User: What is the target, and where is its site?

Model: It is a LuxR family transcriptional regulatory protein from Nitrobacteraceae, possibly just one domain of it. The site is mostly helical, with a few loop residues, and mixes charged and hydrophobic side chains. All structures and binding effects here are computed, not measured.

User: Here is the target: MNVQNHALTDRQQAVCDLLIQGLSNKEISERLGISHRTVEAHRVAVFRKYGVRNVVELVRILLSTKGEVHG

Here is the starting nanobody: QVQLVETGGGLVQPGGSLRLSCTASGFTIDVGKMHWVRQAPGKGLEWLSSISSGLGYPSYADSVKGRFTISRDNAKNTLYLQMNSLQPDDTAVYFCARADLGSDSDALAYWGQGTQVTVSS

A model of the two together, with the target as the first chain:
């Protein structure tokens, strides 16, 4: 069935993208022009959607998903 | 400073194909989602497709699923829409768009000027 791991909002997706590029919360905050608190809220939402606890796990799951070439 | 520019529109016969391009400046398309939206004559905006930046997961409206393919080239900072099996009711102005990633809204805030696609015999 359809797993909605990529159903992030546009801003959650942006935080996800910057996290996997290795940016810190401060760098993400500056890059997007949003508060550290907002970055943390988006991080929590991203981690929850992918069922992971940290960026290392997030990267692993996303790289595994990319390698499977499917919807 | 953010700018989106669509190209590739034109006149095509029913059953034909076109590939639209959207070149971004002032931001990179590898962050957030990018969207294609169209507006037929006298009609409202119709969302067509989006692609997430990092992993390339596309989404499509039912009306174009199987005929249109969204893609991107991060090195050229360019979003694409491959449109196949075009029919007269695909005639519209096609826009690329994205949200203002610094706002609290998911509304599409940045739009290109649009490119006209006309499907007619």
């Amino acid at each position: 069935m359809n797993v909605q791991n990529h159903a992030l909002t546009d801003r959650q997706q942006a935080v996800c993208d910057l996290l996997i590029q290795g940016l810190s919360n401060k760098e993400i905050s500056e890059r997007l022009g949003i508060s550290h608190r907002t970055v943390e809220a988006h991080r929590v939402a991203v981690f929850r959607k992918y069922g992971v606890r940290n960026v290392v796990e997030l990267v692993r799951i996303l790289l595994s998903t990319k390698g499977e070439v499917h919807g | 400073q953010v700018q989106l520019v669509e190209t590739g529109g034109g006149l095509v016969q029913p059953g034909g194909s076109l590939r639209l391009s959207c070149t971004a400046s002032g931001f990179t398309i590898d962050v957030g989602k990018m969207h294609w939206v169209r507006q037929a004559p006298g009609k409202g905006l119709e969302w067509l497709s989006s692609i997430s930046s990092g992993l390339g997961y596309p989404s499509y409206a039912d009306s174009v699923k199987g005929r249109f393919t969204i893609s991107r080239d991060n090195a050229k900072n360019t979003l694409y829409l491959q449109m196949n099996s075009l029919q007269p009711d695909d005639t519209a102005v096609y826009f690329c768009a994205r949200a203002d990633l610094g706002s609290d809204s998911d509304a599409l805030a940045y739009w290109g000027q649009g490119t006209q696609v006309t499907v007619s015999s």

Numbering runs sequentially along each chain, without an antibody scheme. Each trial mutates the parent, the best design so far. Does the nanobody bind the target better with V31L, D104T and S105R?

Model: No, it is predicted to bind worse. The mutations enlarge a CDR1 side chain and make CDR3 more positive. Neither parent nor variant has a reliable pose, so contacts cannot explain the result.

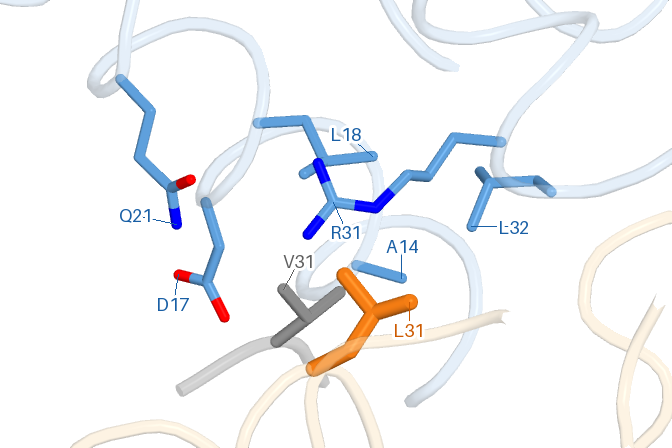
V31L near target A14, D17 and L18, with the old side chain gray, the new one orange and target residues blue. Here and below, any dashes link polar atoms that lie close in one sampled model; the text counts only contacts that most of the models share.

User: Do H35E, G54P, L55V and L108F favour binding or disfavour it?

Model: They disfavour it in the prediction. Glutamate adds charge to CDR1 and proline restricts the CDR2 backbone, but with no dependable placement, the cause is unknown.

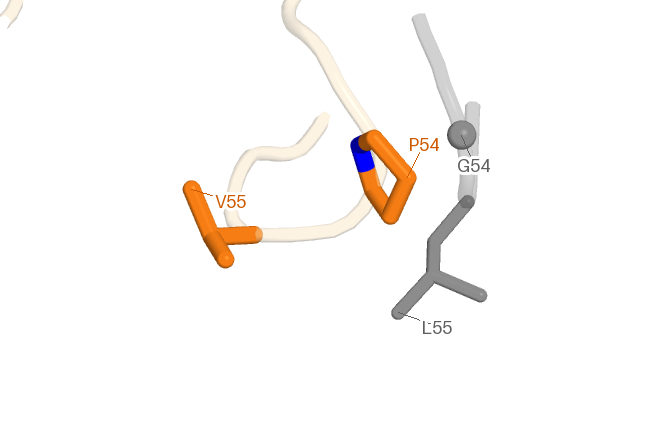
L55V and G54P, with the parent overlaid on the variant's pose and no target residue close enough to draw.

User: Would you keep the K33H, S53Y, A99I and S105E variant or drop it?

Model: Drop it; predicted binding suffers. It adds bulk in CDR2 and CDR3 and makes the binder more negative, again without a pose firm enough to interpret.

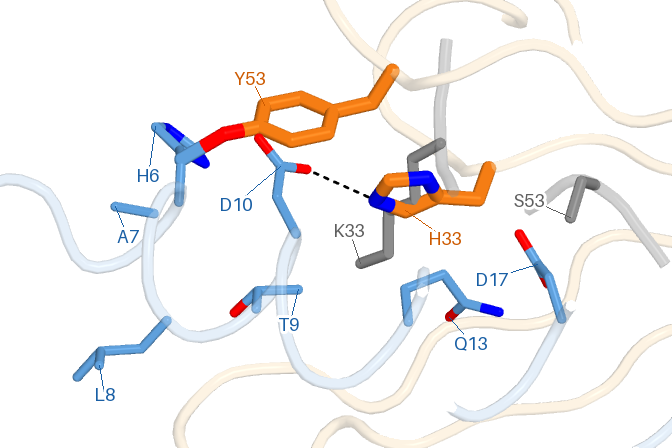
K33H and S53Y near target L8, D10, Q13 and D17.

User: Is the T28M, V31R, L55V and Y57H variant a stronger binder?

Model: No, it is modelled as a weaker one. These CDR1 and CDR2 mutations leave the placement uncertain, and the starting design remains the parent.

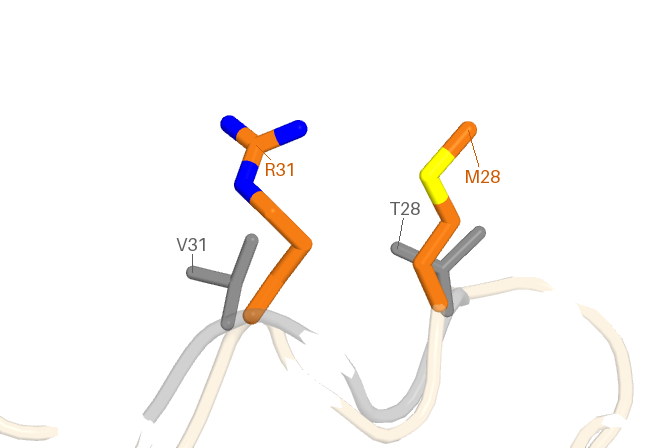
V31R and T28M, with the parent overlaid on the variant's pose and no target residue within drawing range.

User: Summarise the binding consequence of K33R with G54Y.

Model: Greatly enhanced binding is predicted, and this becomes the parent. A well-defined pose appears. In CDR1, R33 forms a salt bridge with target D10, hydrogen-bonds to target Q13 and the L8 backbone, and rests against D10 and Q13. In CDR2, Y54 lies against target D17, I20 and Q21.

Arginine can bond in more directions than lysine, and tyrosine offers a broad surface that glycine lacks. Both plausibly help, but this trial does not separate them.

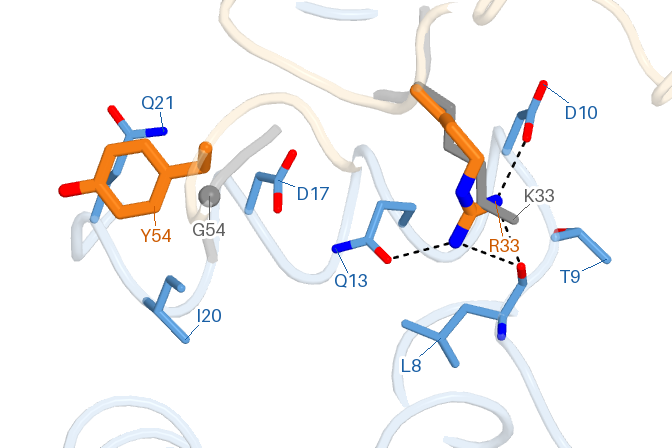
K33R and G54Y with target L8, D10, Q13, D17, I20 and Q21.

User: In which direction do V31T, Y54F, P58V and D100G push binding?

Model: Sharply downward in the prediction, and the pose becomes uncertain. Threonine puts a hydroxyl where binder V31 meets the nonpolar target residues A14 and L18, while Y54F removes one. Binder P58 and D100 have little target contact, but replacing proline or introducing glycine could alter the loops. No single cause stands out.

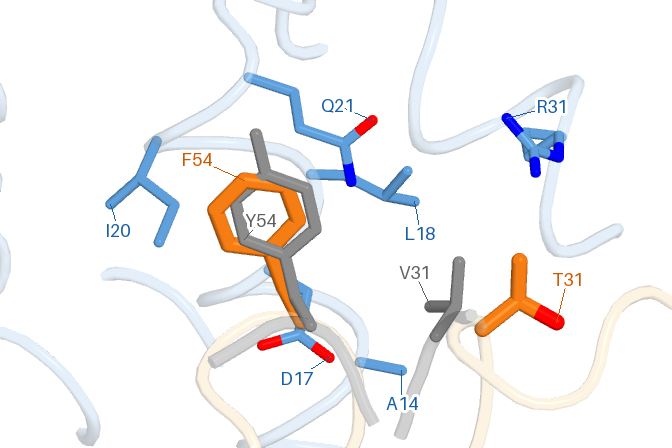
Y54F and V31T overlaid on the parent's pose, near target A14, D17, L18, I20 and Q21.

User: Does the nanobody bind better with V31K, D104Y and D106Y?

Model: No, it is expected to bind far worse, with no settled pose. In the parent, target R11 takes a salt bridge from binder D106 and a backbone hydrogen bond from binder D104. Removing both acids probably spoils that charge match, and lysine may fit poorly against target A14 and L18.

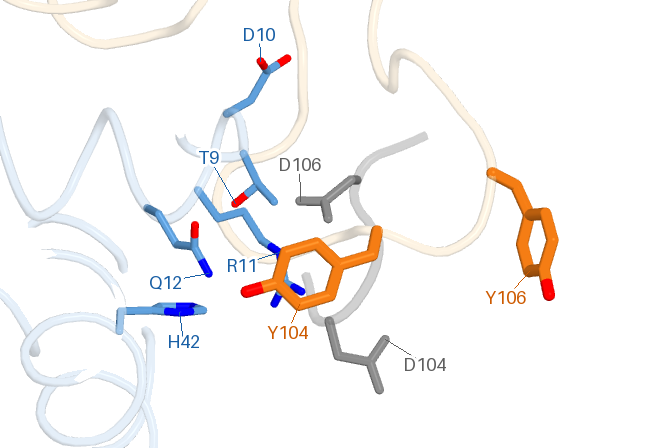
D104Y and D106Y overlaid on the parent's pose, near target T9, D10 and R11.

User: Do V31I and L101F favour binding or disfavour it?

Model: They disfavour predicted binding. Binder I31 touches target A14 and L18, as valine does. In CDR3, F101 keeps leucine's contacts with target D10, R11 and A14 and also reaches L32. However, the pose moves and binder S52 loses contact with target Q13. The two larger side chains together may nudge the nanobody out of its fit.

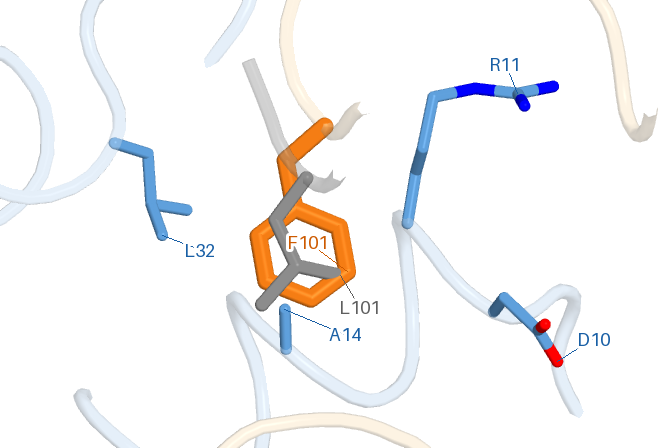
L101F with target D10, R11, A14 and L32.

User: Would you keep the Y54N, A99L and L101R variant or drop it?

Model: Drop it; modelled binding suffers badly, and the placement is no longer reliable. In the parent's CDR3, A99 sits against target D10, and L101 against target D10, R11 and A14. Leucine may crowd the first spot and arginine may repel R11 at the second, while asparagine gives up the ring at binder position 54.

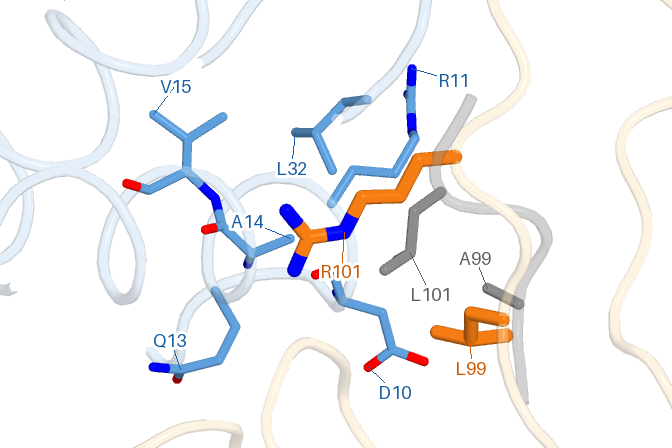
L101R and A99L overlaid on the parent's pose, near target D10, R11, Q13 and A14.

User: Is the R33K, L55D, D100F and S103Q variant a stronger binder?

Model: No, it is predicted to be far weaker and lacks a clear pose. Lysine keeps the charge of binder R33 but probably cannot reproduce its hydrogen bond network. L55D puts an acid where leucine meets hydrophobic target I20 and L62. The other two mutations add bulk beside target R11, which bonds to the backbone of binder S103 in the parent. Any of these could contribute.

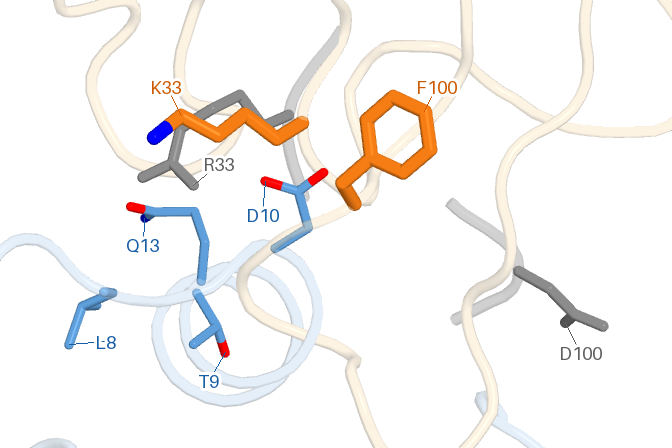
R33K and D100F overlaid on the parent's pose, near target L8, T9, D10 and Q13.

User: Summarise the binding consequence of V31I with L55F.

Model: Reduced binding is predicted. Binder F55 keeps target I20 and L62 and adds L63, and binder L101 now reaches target L32. But binder I31 trades target A14 for D17, and binder R33 no longer nestles against target D10. The disturbance in CDR1 may outweigh the added hydrophobic contact.

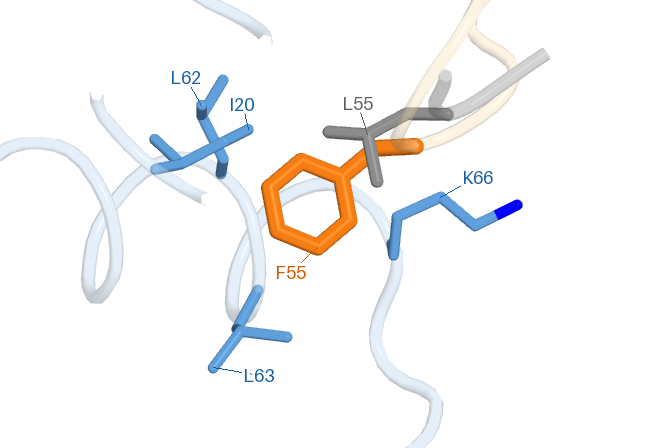
L55F with target I20, L62, L63 and K66.

User: In which direction do V31A, R33A, L55I and L101F push binding?

Model: Steeply downward, as computed, with no trustworthy pose. Alanine cannot make the bonds that binder R33 forms with target L8, D10 and Q13, which is a likely cause. V31A also shrinks the side chain facing target A14 and L18, and the other two mutations reshape hydrophobic contacts, so the loss may be shared.

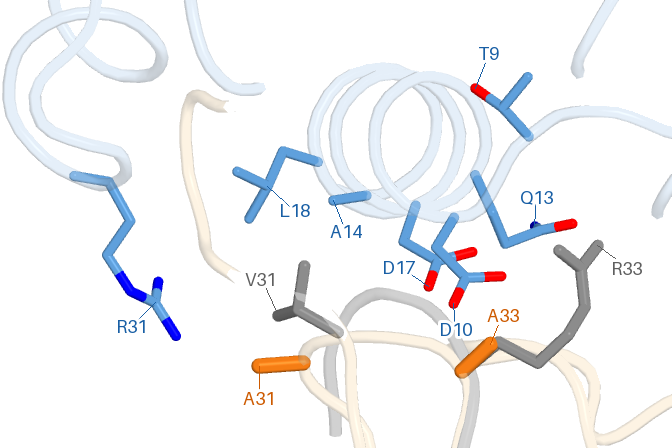
R33A and V31A overlaid on the parent's pose, near target D10, Q13, A14 and L18.

User: Does the nanobody bind better with V31I, S52T, L55F and Y57F?

Model: Yes, it is predicted to bind better, and all four mutations pass into the new parent. Binder F55 extends from target I20 and L62 to L63 and K66. Binder F57 gives up tyrosine's hydrogen bond to the target L62 backbone and lies against T65, K66 and V69. Binder I31 keeps target A14 and L18 and adds D17. Binder T52 touches target Q13 as serine does, though R33 loses its packing there.

V31I and L55F fare worse as a pair, so S52T, Y57F or both seem to make the difference. Two neighbouring phenylalanines may cover this helical surface well.

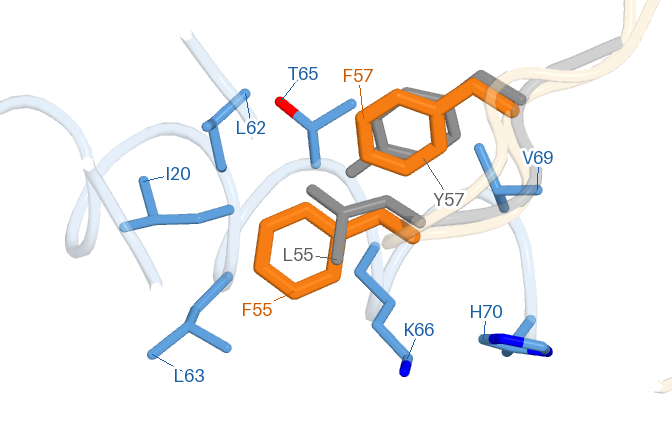
Y57F and L55F with target I20, L62, L63, T65, K66 and V69.

User: Do Y54T and L101Q favour binding or disfavour it?

Model: They strongly disfavour it in the model. Binder T54 hydrogen-bonds to target D17 but loses the ring's contact with D17, I20 and Q21. Binder Q101 retains only target A14, losing D10 and R11. Binder S53 gains a bond to target D17 and R33 settles back against target Q13, but these gains apparently cannot replace the lost surface.

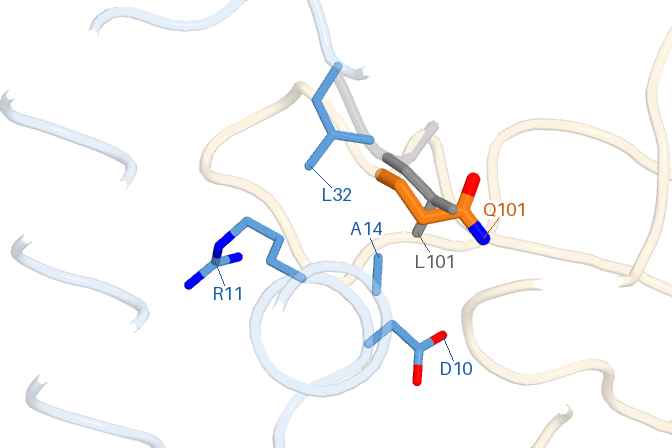
L101Q near target D10, R11, A14 and L32.

User: Would you keep the T28W, D30L and D106R variant or drop it?

Model: Drop it; expected binding suffers. Two salt bridges disappear, from binder D30 to target R31 and from binder D106 to target R11, along with the binder D104 backbone bond to R11. Neither W28 nor L30 finds a lasting contact, while R106 still touches target T9. New contacts near the target's N-terminus do not seem to offset the poorer charge match.

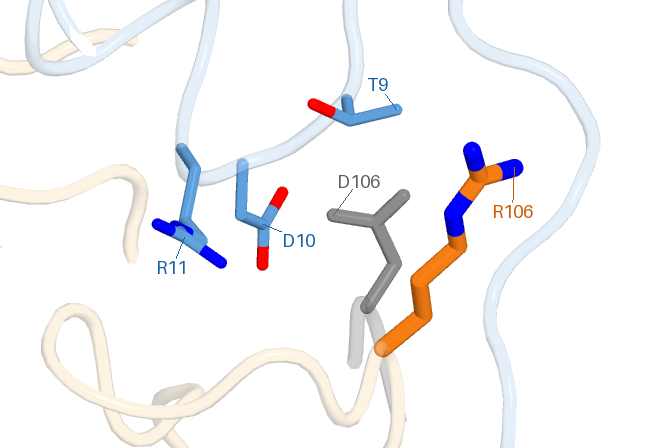
D106R with target T9, D10 and R11.

User: Is the I31V, S53G and L101F variant a stronger binder?

Model: Yes, it is predicted to be stronger and becomes the parent. Binder S53 only grazes target D17, whereas the backbones of G53 and Y54 both hydrogen-bond to it, perhaps because glycine lets CDR2 approach closely. Binder F101 trades target R11 for L32, and the restored V31 keeps target A14 and L18 while releasing D17. Binder D30 exchanges its salt bridge with target R31 for a backbone bond to Q21, and binder R33 again rests on target Q13.

L101F also appears in two variants that fare worse, so its value may depend on the accompanying residues.

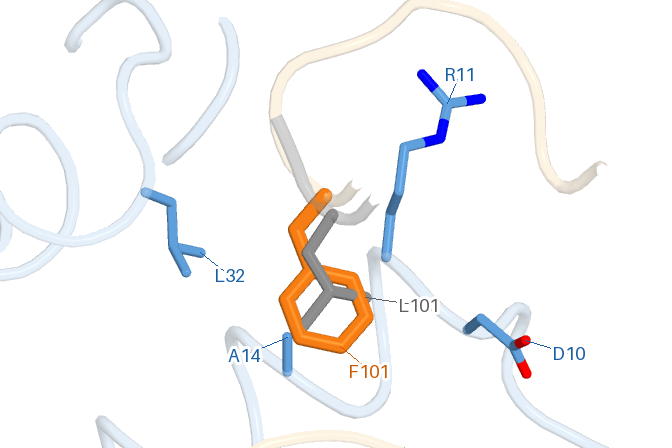
L101F near target D10, R11, A14 and L32.

User: Which design is best overall?

Model: It carries K33R, S52T, S53G, G54Y, L55F, Y57F and L101F, has a confidently modelled interface, and is predicted to bind far better than the start. Its sequence is: QVQLVETGGGLVQPGGSLRLSCTASGFTIDVGRMHWVRQAPGKGLEWLSSITGYFGFPSYADSVKGRFTISRDNAKNTLYLQMNSLQPDDTAVYFCARADFGSDSDALAYWGQGTQVTVSS

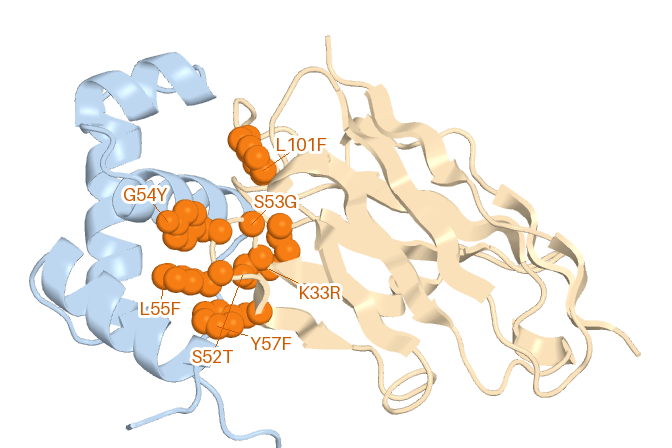
The final complex, with the target pale blue, the binder pale orange and side chains that differ from the start as orange spheres.

User: What does this target want from a binder?

Model: The predictions favour arginine at binder position 33, bonding to target L8, D10 and Q13, and tyrosine at 54, covering target D17, I20 and Q21, with glycine beside it at 53. They favour phenylalanines at binder 55 and 57 against target L62 and K66, a compact hydrophobic residue at 31 against target A14 and L18, and leucine or phenylalanine at 101. Aspartate at binder 106 suits target R11.

They disfavour variants that replace binder R33, shrink Y54, put polar or charged side chains at 31, 55 or 101, or remove the acids near target R11. Every trial combines mutations, so these preferences are inferences about residues working together.